# Reviewing swaps in a minibinder against an SMI1/KNR4 family protein

The target is an SMI1/KNR4 family protein from Actinomycetes.

Target sequence: MVAGGEGAGESAGVGGPPRPVGELLEQDPRAAVELFAECELLRAEAAEAGVVLDDSPESLEALDQLLPRWRSDPELLDHLGNDAGFYLGTVVARTVPGAVWRLGGDGTPVVLLPSGRELAVVEDGLSWAESGAPELSQVYGEVSEG

Starting binder: SKMEKFARFIINRNAKQVQYLLKRGKLLSKEDVERLKKMLPILEKWAKSDEEVPEEVKELLPEIRKFIDKNDRKIVKNR

Predicted starting complex, target first:
Amino acid sequence: MVAGGEGAGESAGVGGPPRPVGELLEQDPRAAVELFAECELLRAEAAEAGVVLDDSPESLEALDQLLPRWRSDPELLDHLGNDAGFYLGTVVARTVPGAVWRLGGDGTPVVLLPSGRELAVVEDGLSWAESGAPELSQVYGEVSEG
Amino acid sequence: SKMEKFARFIINRNAKQVQYLLKRGKLLSKEDVERLKKMLPILEKWAKSDEEVPEEVKELLPEIRKFIDKNDRKIVKNR
Repeated sequence: MVAGGEGAGESAGVGGPPRPVGELLEQDPRAAVELFAECELLRAEAAEAGVVLDDSPESLEALDQLLPRWRSDPELLDHLGNDAGFYLGTVVARTVPGAVWRLGGDGTPVVLLPSGRELAVVEDGLSWAESGAPELSQVYGEVSEG
Repeated sequence: SKMEKFARFIINRNAKQVQYLLKRGKLLSKEDVERLKKMLPILEKWAKSDEEVPEEVKELLPEIRKFIDKNDRKIVKNR
């Protein structure tokens, strides 16, 4: 987060849409995505199950094992899927050299891999929550080898 | 633009998570509350813009602020 009182706020009255999030992304897009890609609901739910999400690849496997615990609460799963995508992206961006956050074509955050591939982590997390596939650990294994 | 789509995605996601937590009575962590306090002024400025923001989301922003204020009082009062 930039310090409060940032000068970029002056553009709020410009014709067309004001872009406070866009201004943050223009100044430091990686930091802005990281601010908004927080996954605190998932961290809290995992902690309730005794799993600490420490941004490690091993924690992705632990999440995969927790998923059946939440199947009786589909409304929670809808929210956890988005968070799981953000978490997957966080682990990839931290542990895969050259991987960085970007905005995908639909405006959702993606992780740009050093190969040039855009990893659609939100789509993966939502699919994971819905069906268990792809496993988060499997996605990580695939992108960390490349 | 990608920026407009991103902003809609983020405001919808955060509003829905807070709505879920309020509906279920689940408390956010201290870290969640602090994050929302940093984000809320940005989201409110977005909602007052000329952007098309779903009316449902506009109605949720005051509830998000009430939720943050309620959790701040609980933190100060007890701990």

All structures and outcomes here are computed predictions, and none comes from an experiment.

## Trial 1

I10K+Y20F+R24L ranks far worse than the parent, the best design so far, which for now is the starting binder. In the parent, Ile10 rests on target Phe36, while binder Tyr20 and Arg24 hold target Asp73 by a hydrogen bond and a salt bridge. The variant has no reliable pose, plausibly because it puts a charge beside an aromatic ring and removes both partners of the acid.

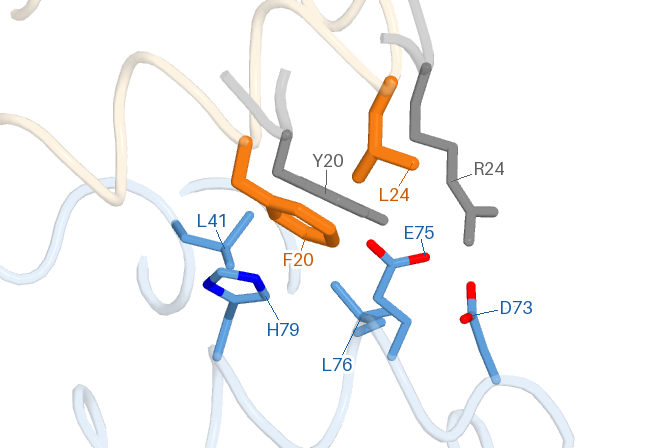
Y20F+R24L near target Asp73, Glu75, Leu76 and His79, with old side chains gray, new ones orange and target residues blue. In every panel, a dashed line is a polar contact in that particular model; a bond that most other predictions lack is treated as absent in the text.

## Trial 2

F9A is predicted to weaken binding greatly. Binder Phe9, on the first helix, covers target Phe86, Thr108, Pro109 and Val122. With alanine the binder cannot be placed confidently, which suggests that a methyl group is too small to support this pose.

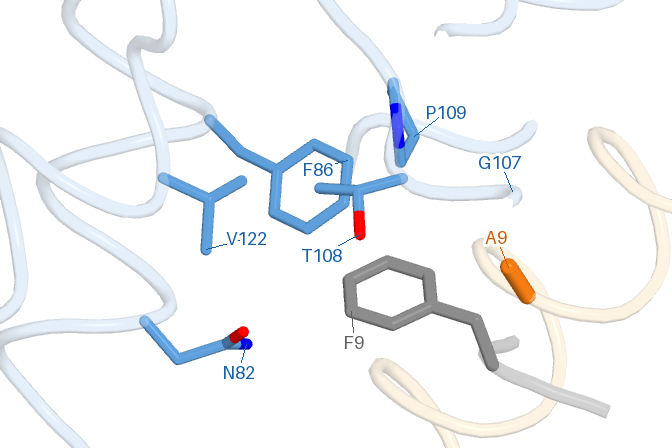
F9A beside target Phe86, Thr108, Pro109 and Val122.

## Trial 3

L21Q+E31N+M39F is predicted to be tolerated, but brings no gain, so the parent stays. Binder residue 21 still grazes target Leu41, and binder residue 31 still has no steady partner. As the pose shifts, binder Phe39 loses methionine's contact with target Phe36 and binder Tyr20 reaches target Leu41, perhaps in compensation.

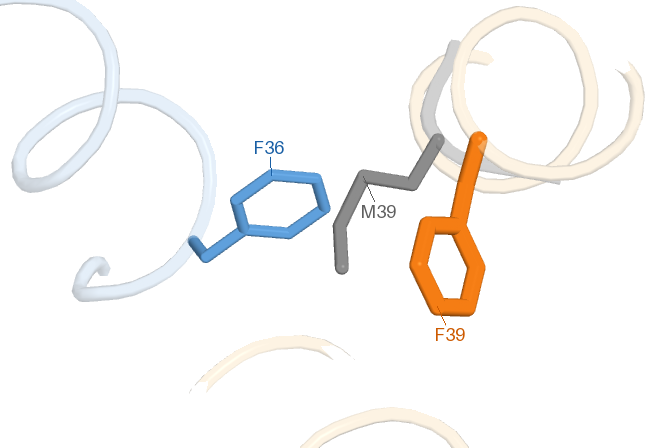
M39F with target Phe36.

## Trial 4

E4W+F6Y+F9V brings a large predicted loss and no dependable pose. Binder Glu4 has no lasting contact, but binder Phe6 lies against target Leu25, Leu103, Gly107 and Pro109. A hydroxyl may suit that nonpolar surface poorly, though the smaller residue 9 or the added tryptophan could also be responsible.

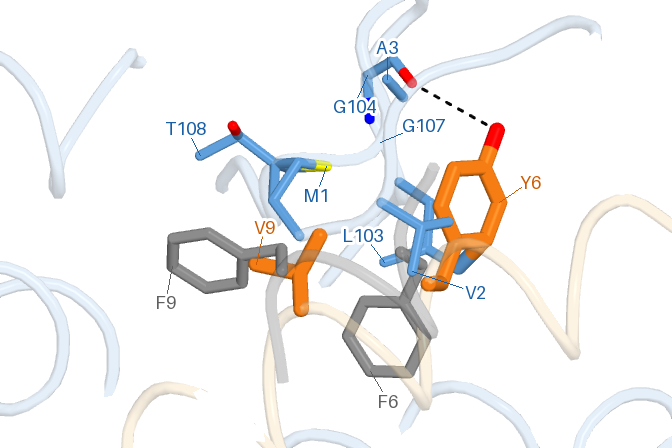
F6Y+F9V with target Leu103, Gly104, Gly107 and Thr108.

## Trial 5

F6T+M39Y+I42M ranks worse. Besides shrinking binder Phe6, it alters the second helix, where Met39 meets target Phe36 and Ile42 meets target Pro20 and Val21. Poorer nonpolar packing is a reasonable guess, but the new pose is too uncertain to show it.

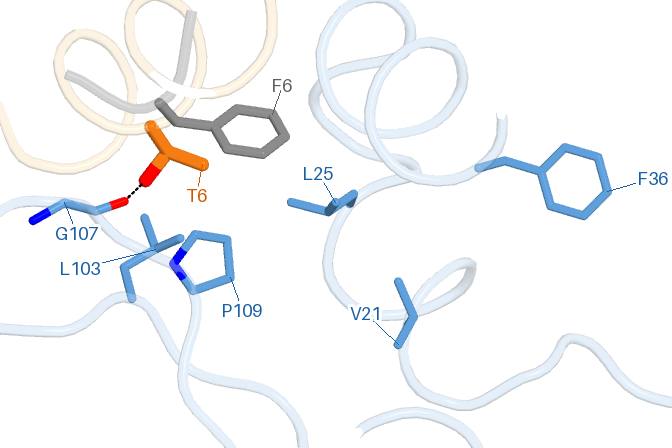
F6T among target Leu25, Leu103, Gly107 and Pro109.

## Trial 6

Q17A+K26P+R35A is predicted to diminish binding. The parent's Gln17 hydrogen-bonds to target Asp83, its loop residue Lys26 pairs with target Glu45 and Glu48, and its Arg35 leans on target Glu38. Stripping these polar partners from an acidic surface may explain why no clear pose emerges.

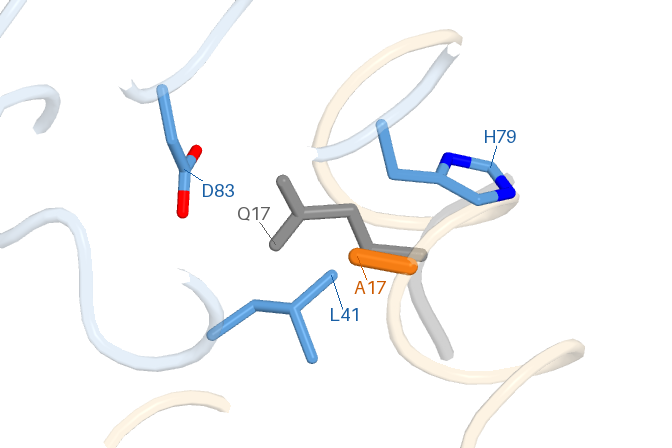
Q17A near target Leu41, His79 and Asp83.

## Trial 7

K45E ranks about level with the parent and is not kept. Binder residue 45 trades contact with target Pro20 for neighbouring Val21. Neither is charged, which may be why the charge reversal matters little.

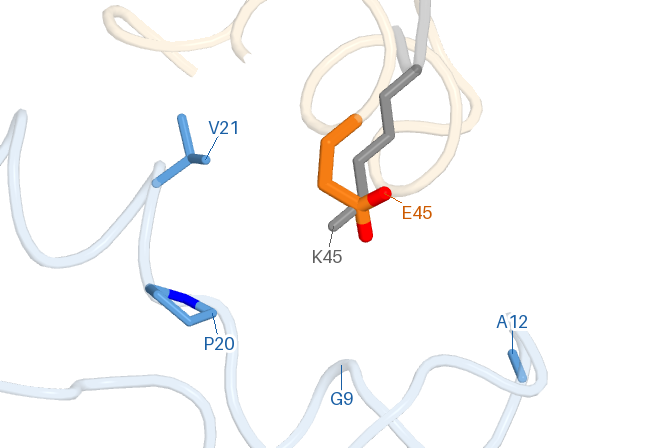
K45E beside target Pro20 and Val21.

## Trial 8

K2N is a predicted loss. Binder Lys2 lies along target Gly104 and Gly105, and the shorter asparagine may not reach them. With the variant's placement uncertain, the effects of length and charge cannot be separated.

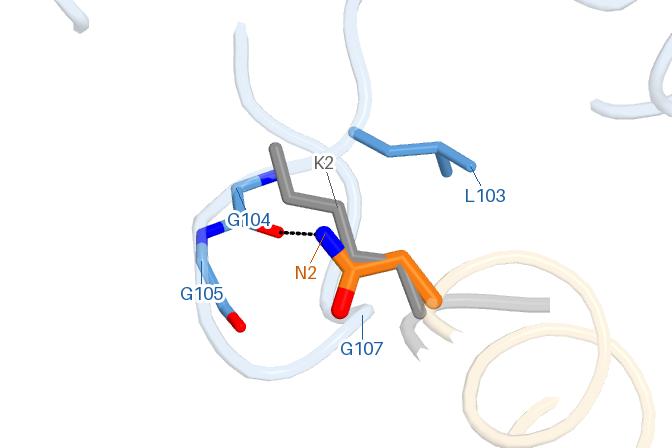
K2N near target Leu103, Gly104 and Gly105.

## Trial 9

I10E+K16R+M39S is predicted to be damaging. Binder Ile10 and Met39 both touch target Phe36, whereas binder Lys16 only brushes target His79. No trustworthy pose results, probably because two of the phenyl ring's nonpolar partners become polar.

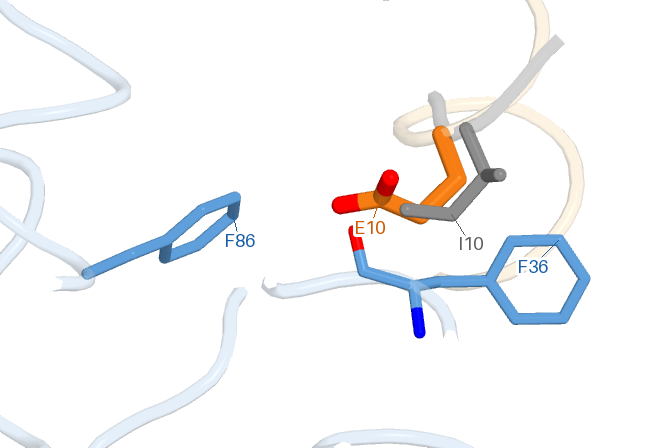
I10E with target Phe36 and Phe86.

## Trial 10

With M3E+K26H+R35E, the design ranks far worse. Binder Met3 normally sits on target Leu25, while binder Lys26 and Arg35 face target glutamates. Lost packing and new charge repulsion are both plausible causes, though the variant's own contacts are unresolved.

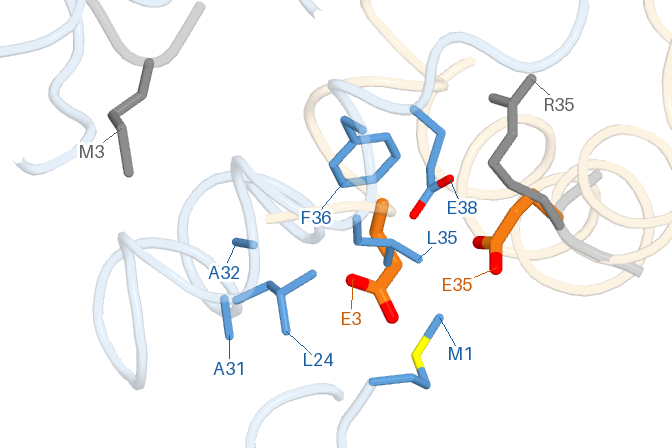
R35E+M3E, with the variant overlaid on the earlier design's pose, near target Leu24, Leu35, Phe36 and Glu38.

## Trial 11

K2H+I10Y+I42Y is predicted to weaken binding sharply, and gives no reliable pose. Tyrosines may be too bulky where the binder's isoleucines meet target Phe36, Pro20 and Val21. Replacing binder Lys2 could contribute too.

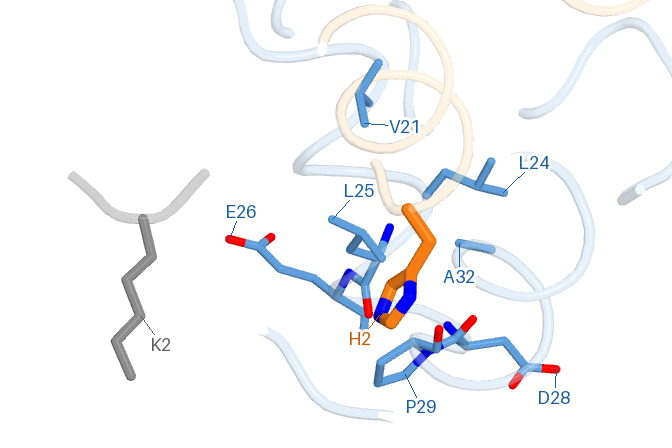
K2H, with the variant overlaid on the earlier design's pose, near target Leu24, Leu25 and Glu26.

## Trial 12

D32Q is predicted to strengthen binding greatly, and the variant becomes the parent. Binder Asp32, on the second helix, holds a negative charge close to target Glu40. Glutamine keeps the contact without the charge, so relief of repulsion is the likely reason. Elsewhere, binder Arg13 gains a salt bridge to target Glu38, and binder Trp46 settles against target Val21 and Phe36.

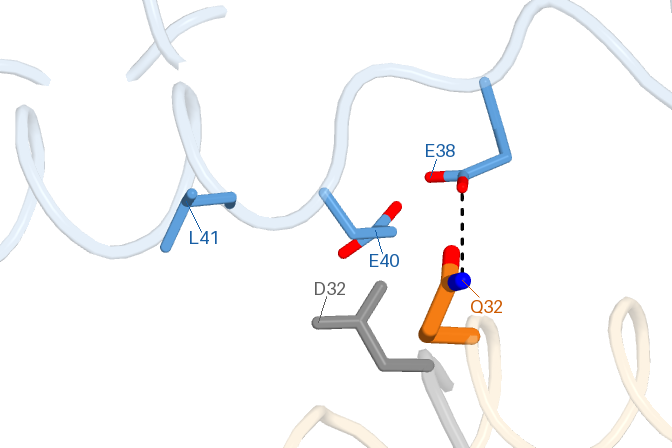
D32Q beside target Glu38, Glu40 and Leu41.

## Trial 13

K5L+F9Q+K16E ranks far worse than the new parent. Binder residue 5 still touches target Asp106, and binder residue 16 still skims target His79. Binder Gln9, however, gives up the ring's packing and only grazes target residues 106 to 108. The pose shifts and binder Trp46 leaves target Phe36, so lost packing seems to outweigh a new hydrogen bond from binder Arg13 to target Asn82.

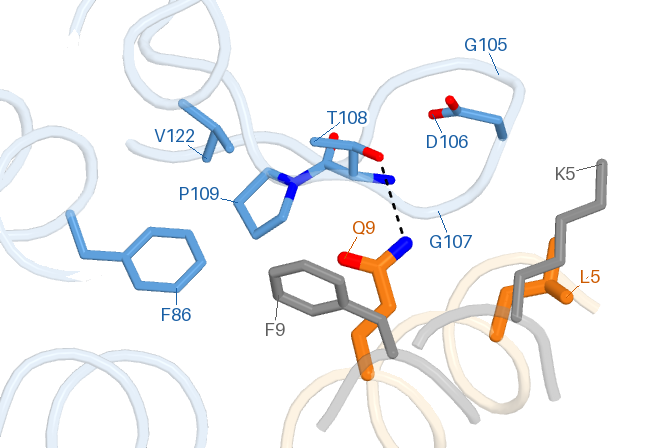
F9Q+K5L with target Phe86, Asp106, Thr108 and Pro109.

## Trial 14

E31Y+Q32R+M39V produces a large predicted loss, even though binder Arg32 forms a salt bridge with target Glu38. Binder Tyr31 hardly reaches target Glu40, and binder Val39 keeps only target Leu35. In the shifted pose, binder residues 39, 42 and 46 all lose target Phe36, which may cost more than the charge pair returns.

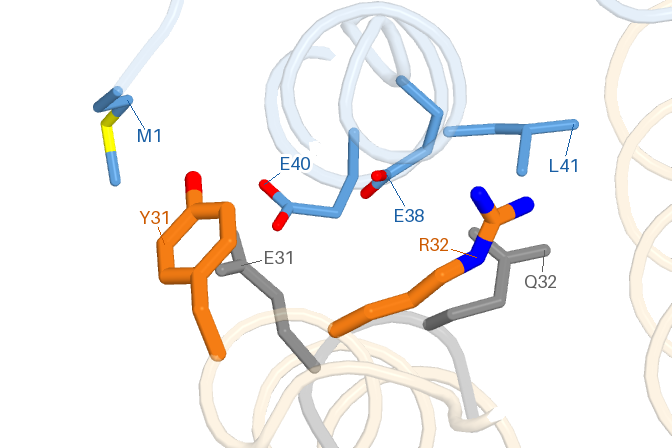
Q32R+E31Y near target Glu38, Glu40 and Leu41.

## Trial 15

K2Q+F9Q+K16E is predicted to boost binding, and all three swaps join D32Q in the parent. Binder Gln2 leaves target Gly105 and just reaches target Leu103. Binder Gln9 lies on that same leucine, away from the ring's former patch, and binder Glu16 has no stable contact. The pose moves so that binder Phe6 gains target Val33 and Trp101, while binder Ile10 also gains Val33.

Trial 13 shares F9Q+K16E, so the difference lies in adding K2Q, keeping binder Lys5, or both. Losing the ring appears affordable when the helix finds other packing.

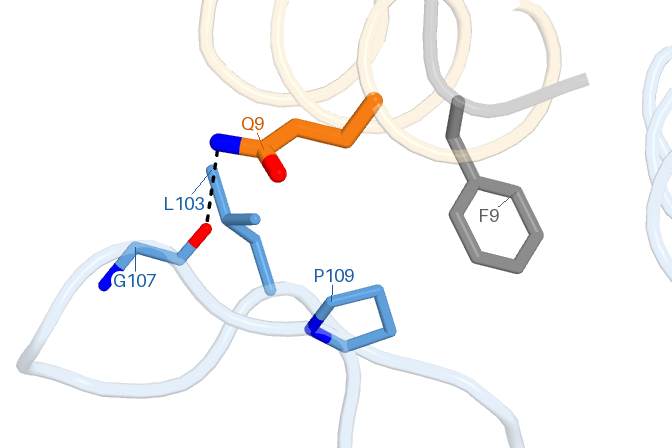
F9Q, with the old binder overlaid on the new pose, near target Leu103, Gly107 and Pro109.

## Trial 16

N14Q+K26H+R35E is predicted to be severely damaging. The parent's Asn14 hydrogen-bonds to the backbone of target Phe36, its Lys26 bridges to target Glu45 and Glu48, and its Arg35 pairs with target Glu40. No convincing pose remains. K26H+R35E also features in trial 10, which points toward lost positive charge without isolating it.

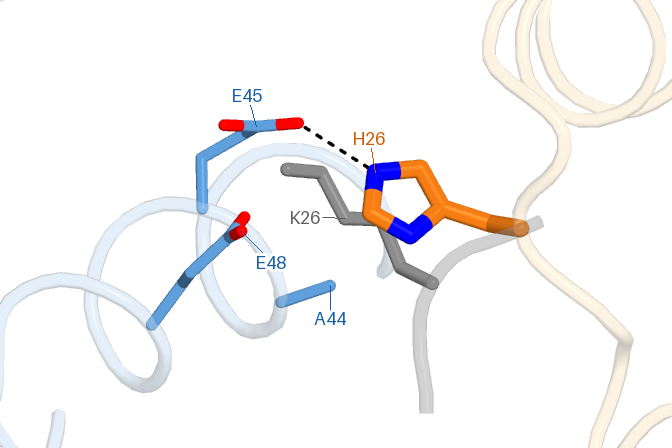
K26H beside target Ala44, Glu45 and Glu48.

## Trial 17

E31N alone ranks far worse. Binder Glu31 has no steady partner, whereas Asn31 contacts target Glu40 and the pose shifts. Despite some new contacts, binder Phe6, Ile10 and Ile11 lose target Trp101, Phe86 and Phe36, respectively. That may account for the loss, though the contacts do not explain why the binder moves. The same swap is tolerated within trial 3, so its effect seems to depend on the surrounding sequence.

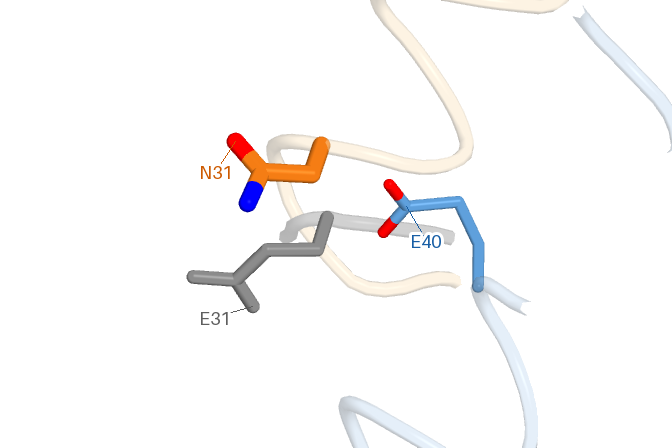
E31N, with the old binder overlaid on the new pose, beside target Glu40.

## Trial 18

I10M+R13I+L28F is predicted to diminish binding greatly. Binder Met10 keeps target Phe36 and Phe86 but loses Val33, and binder Ile13 cannot make arginine's hydrogen bond to target Asn82. Binder Phe28 loses a faint contact with target Ala44. Binder Asn14 also loses its hydrogen bond as the pose shifts, so weaker polar anchoring is a plausible cause.

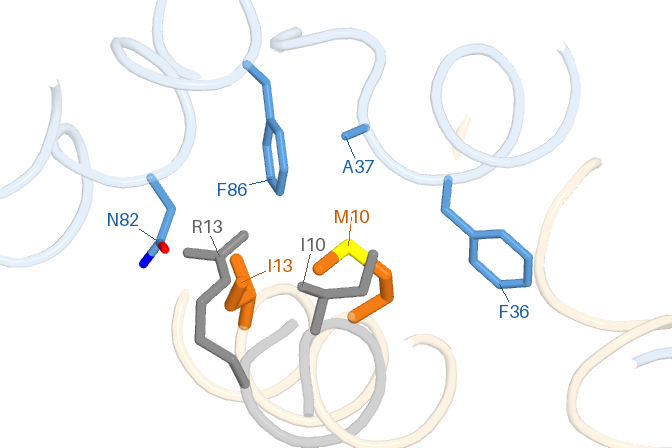
I10M+R13I, with the old binder overlaid on the new pose, near target Phe36, Asn82 and Phe86.

## The final design and what the target wants

The best design comes from trial 15. It carries K2Q+F9Q+K16E+D32Q, ranks far better than the start and has a confidently predicted interface.

Final binder: SQMEKFARQIINRNAEQVQYLLKRGKLLSKEQVERLKKMLPILEKWAKSDEEVPEEVKELLPEIRKFIDKNDRKIVKNR

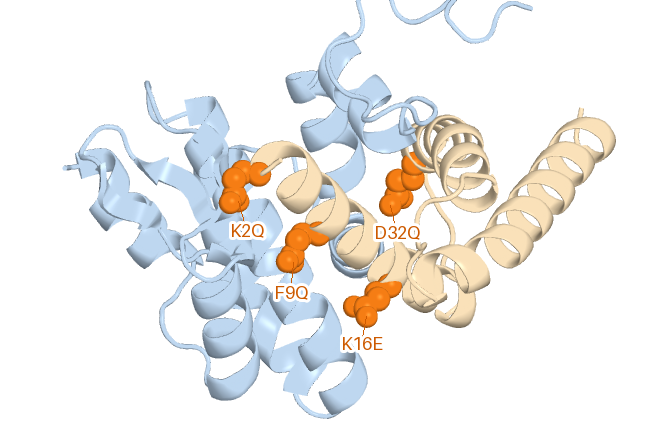
The whole final complex, with the target pale blue, the binder pale orange and side chains that differ from the start as orange spheres.

The predictions favor a nonpolar core to the interface. Binder Phe6 lies against target Val33, Trp101, Leu103 and Pro109, while binder Ile10, Ile11, Met39, Ile42 and Leu43 gather around target Phe36. Nearby, they favor hydrogen-bond donors at binder positions 13 and 14, and positive side chains at 24, 26 and 35 facing the target's acids. Support for these positions comes from modelled contacts and combined swaps, so their individual weights are uncertain.

The clearest single preference is neutral glutamine over aspartate at binder position 32, beside target Glu40. The predictions disfavor designs that put charges against target Phe36, strip partners from its acidic surface, or remove binder Phe9 without gaining packing elsewhere. In the final design they also favor keeping binder Glu31 over asparagine, even though it makes no steady contact.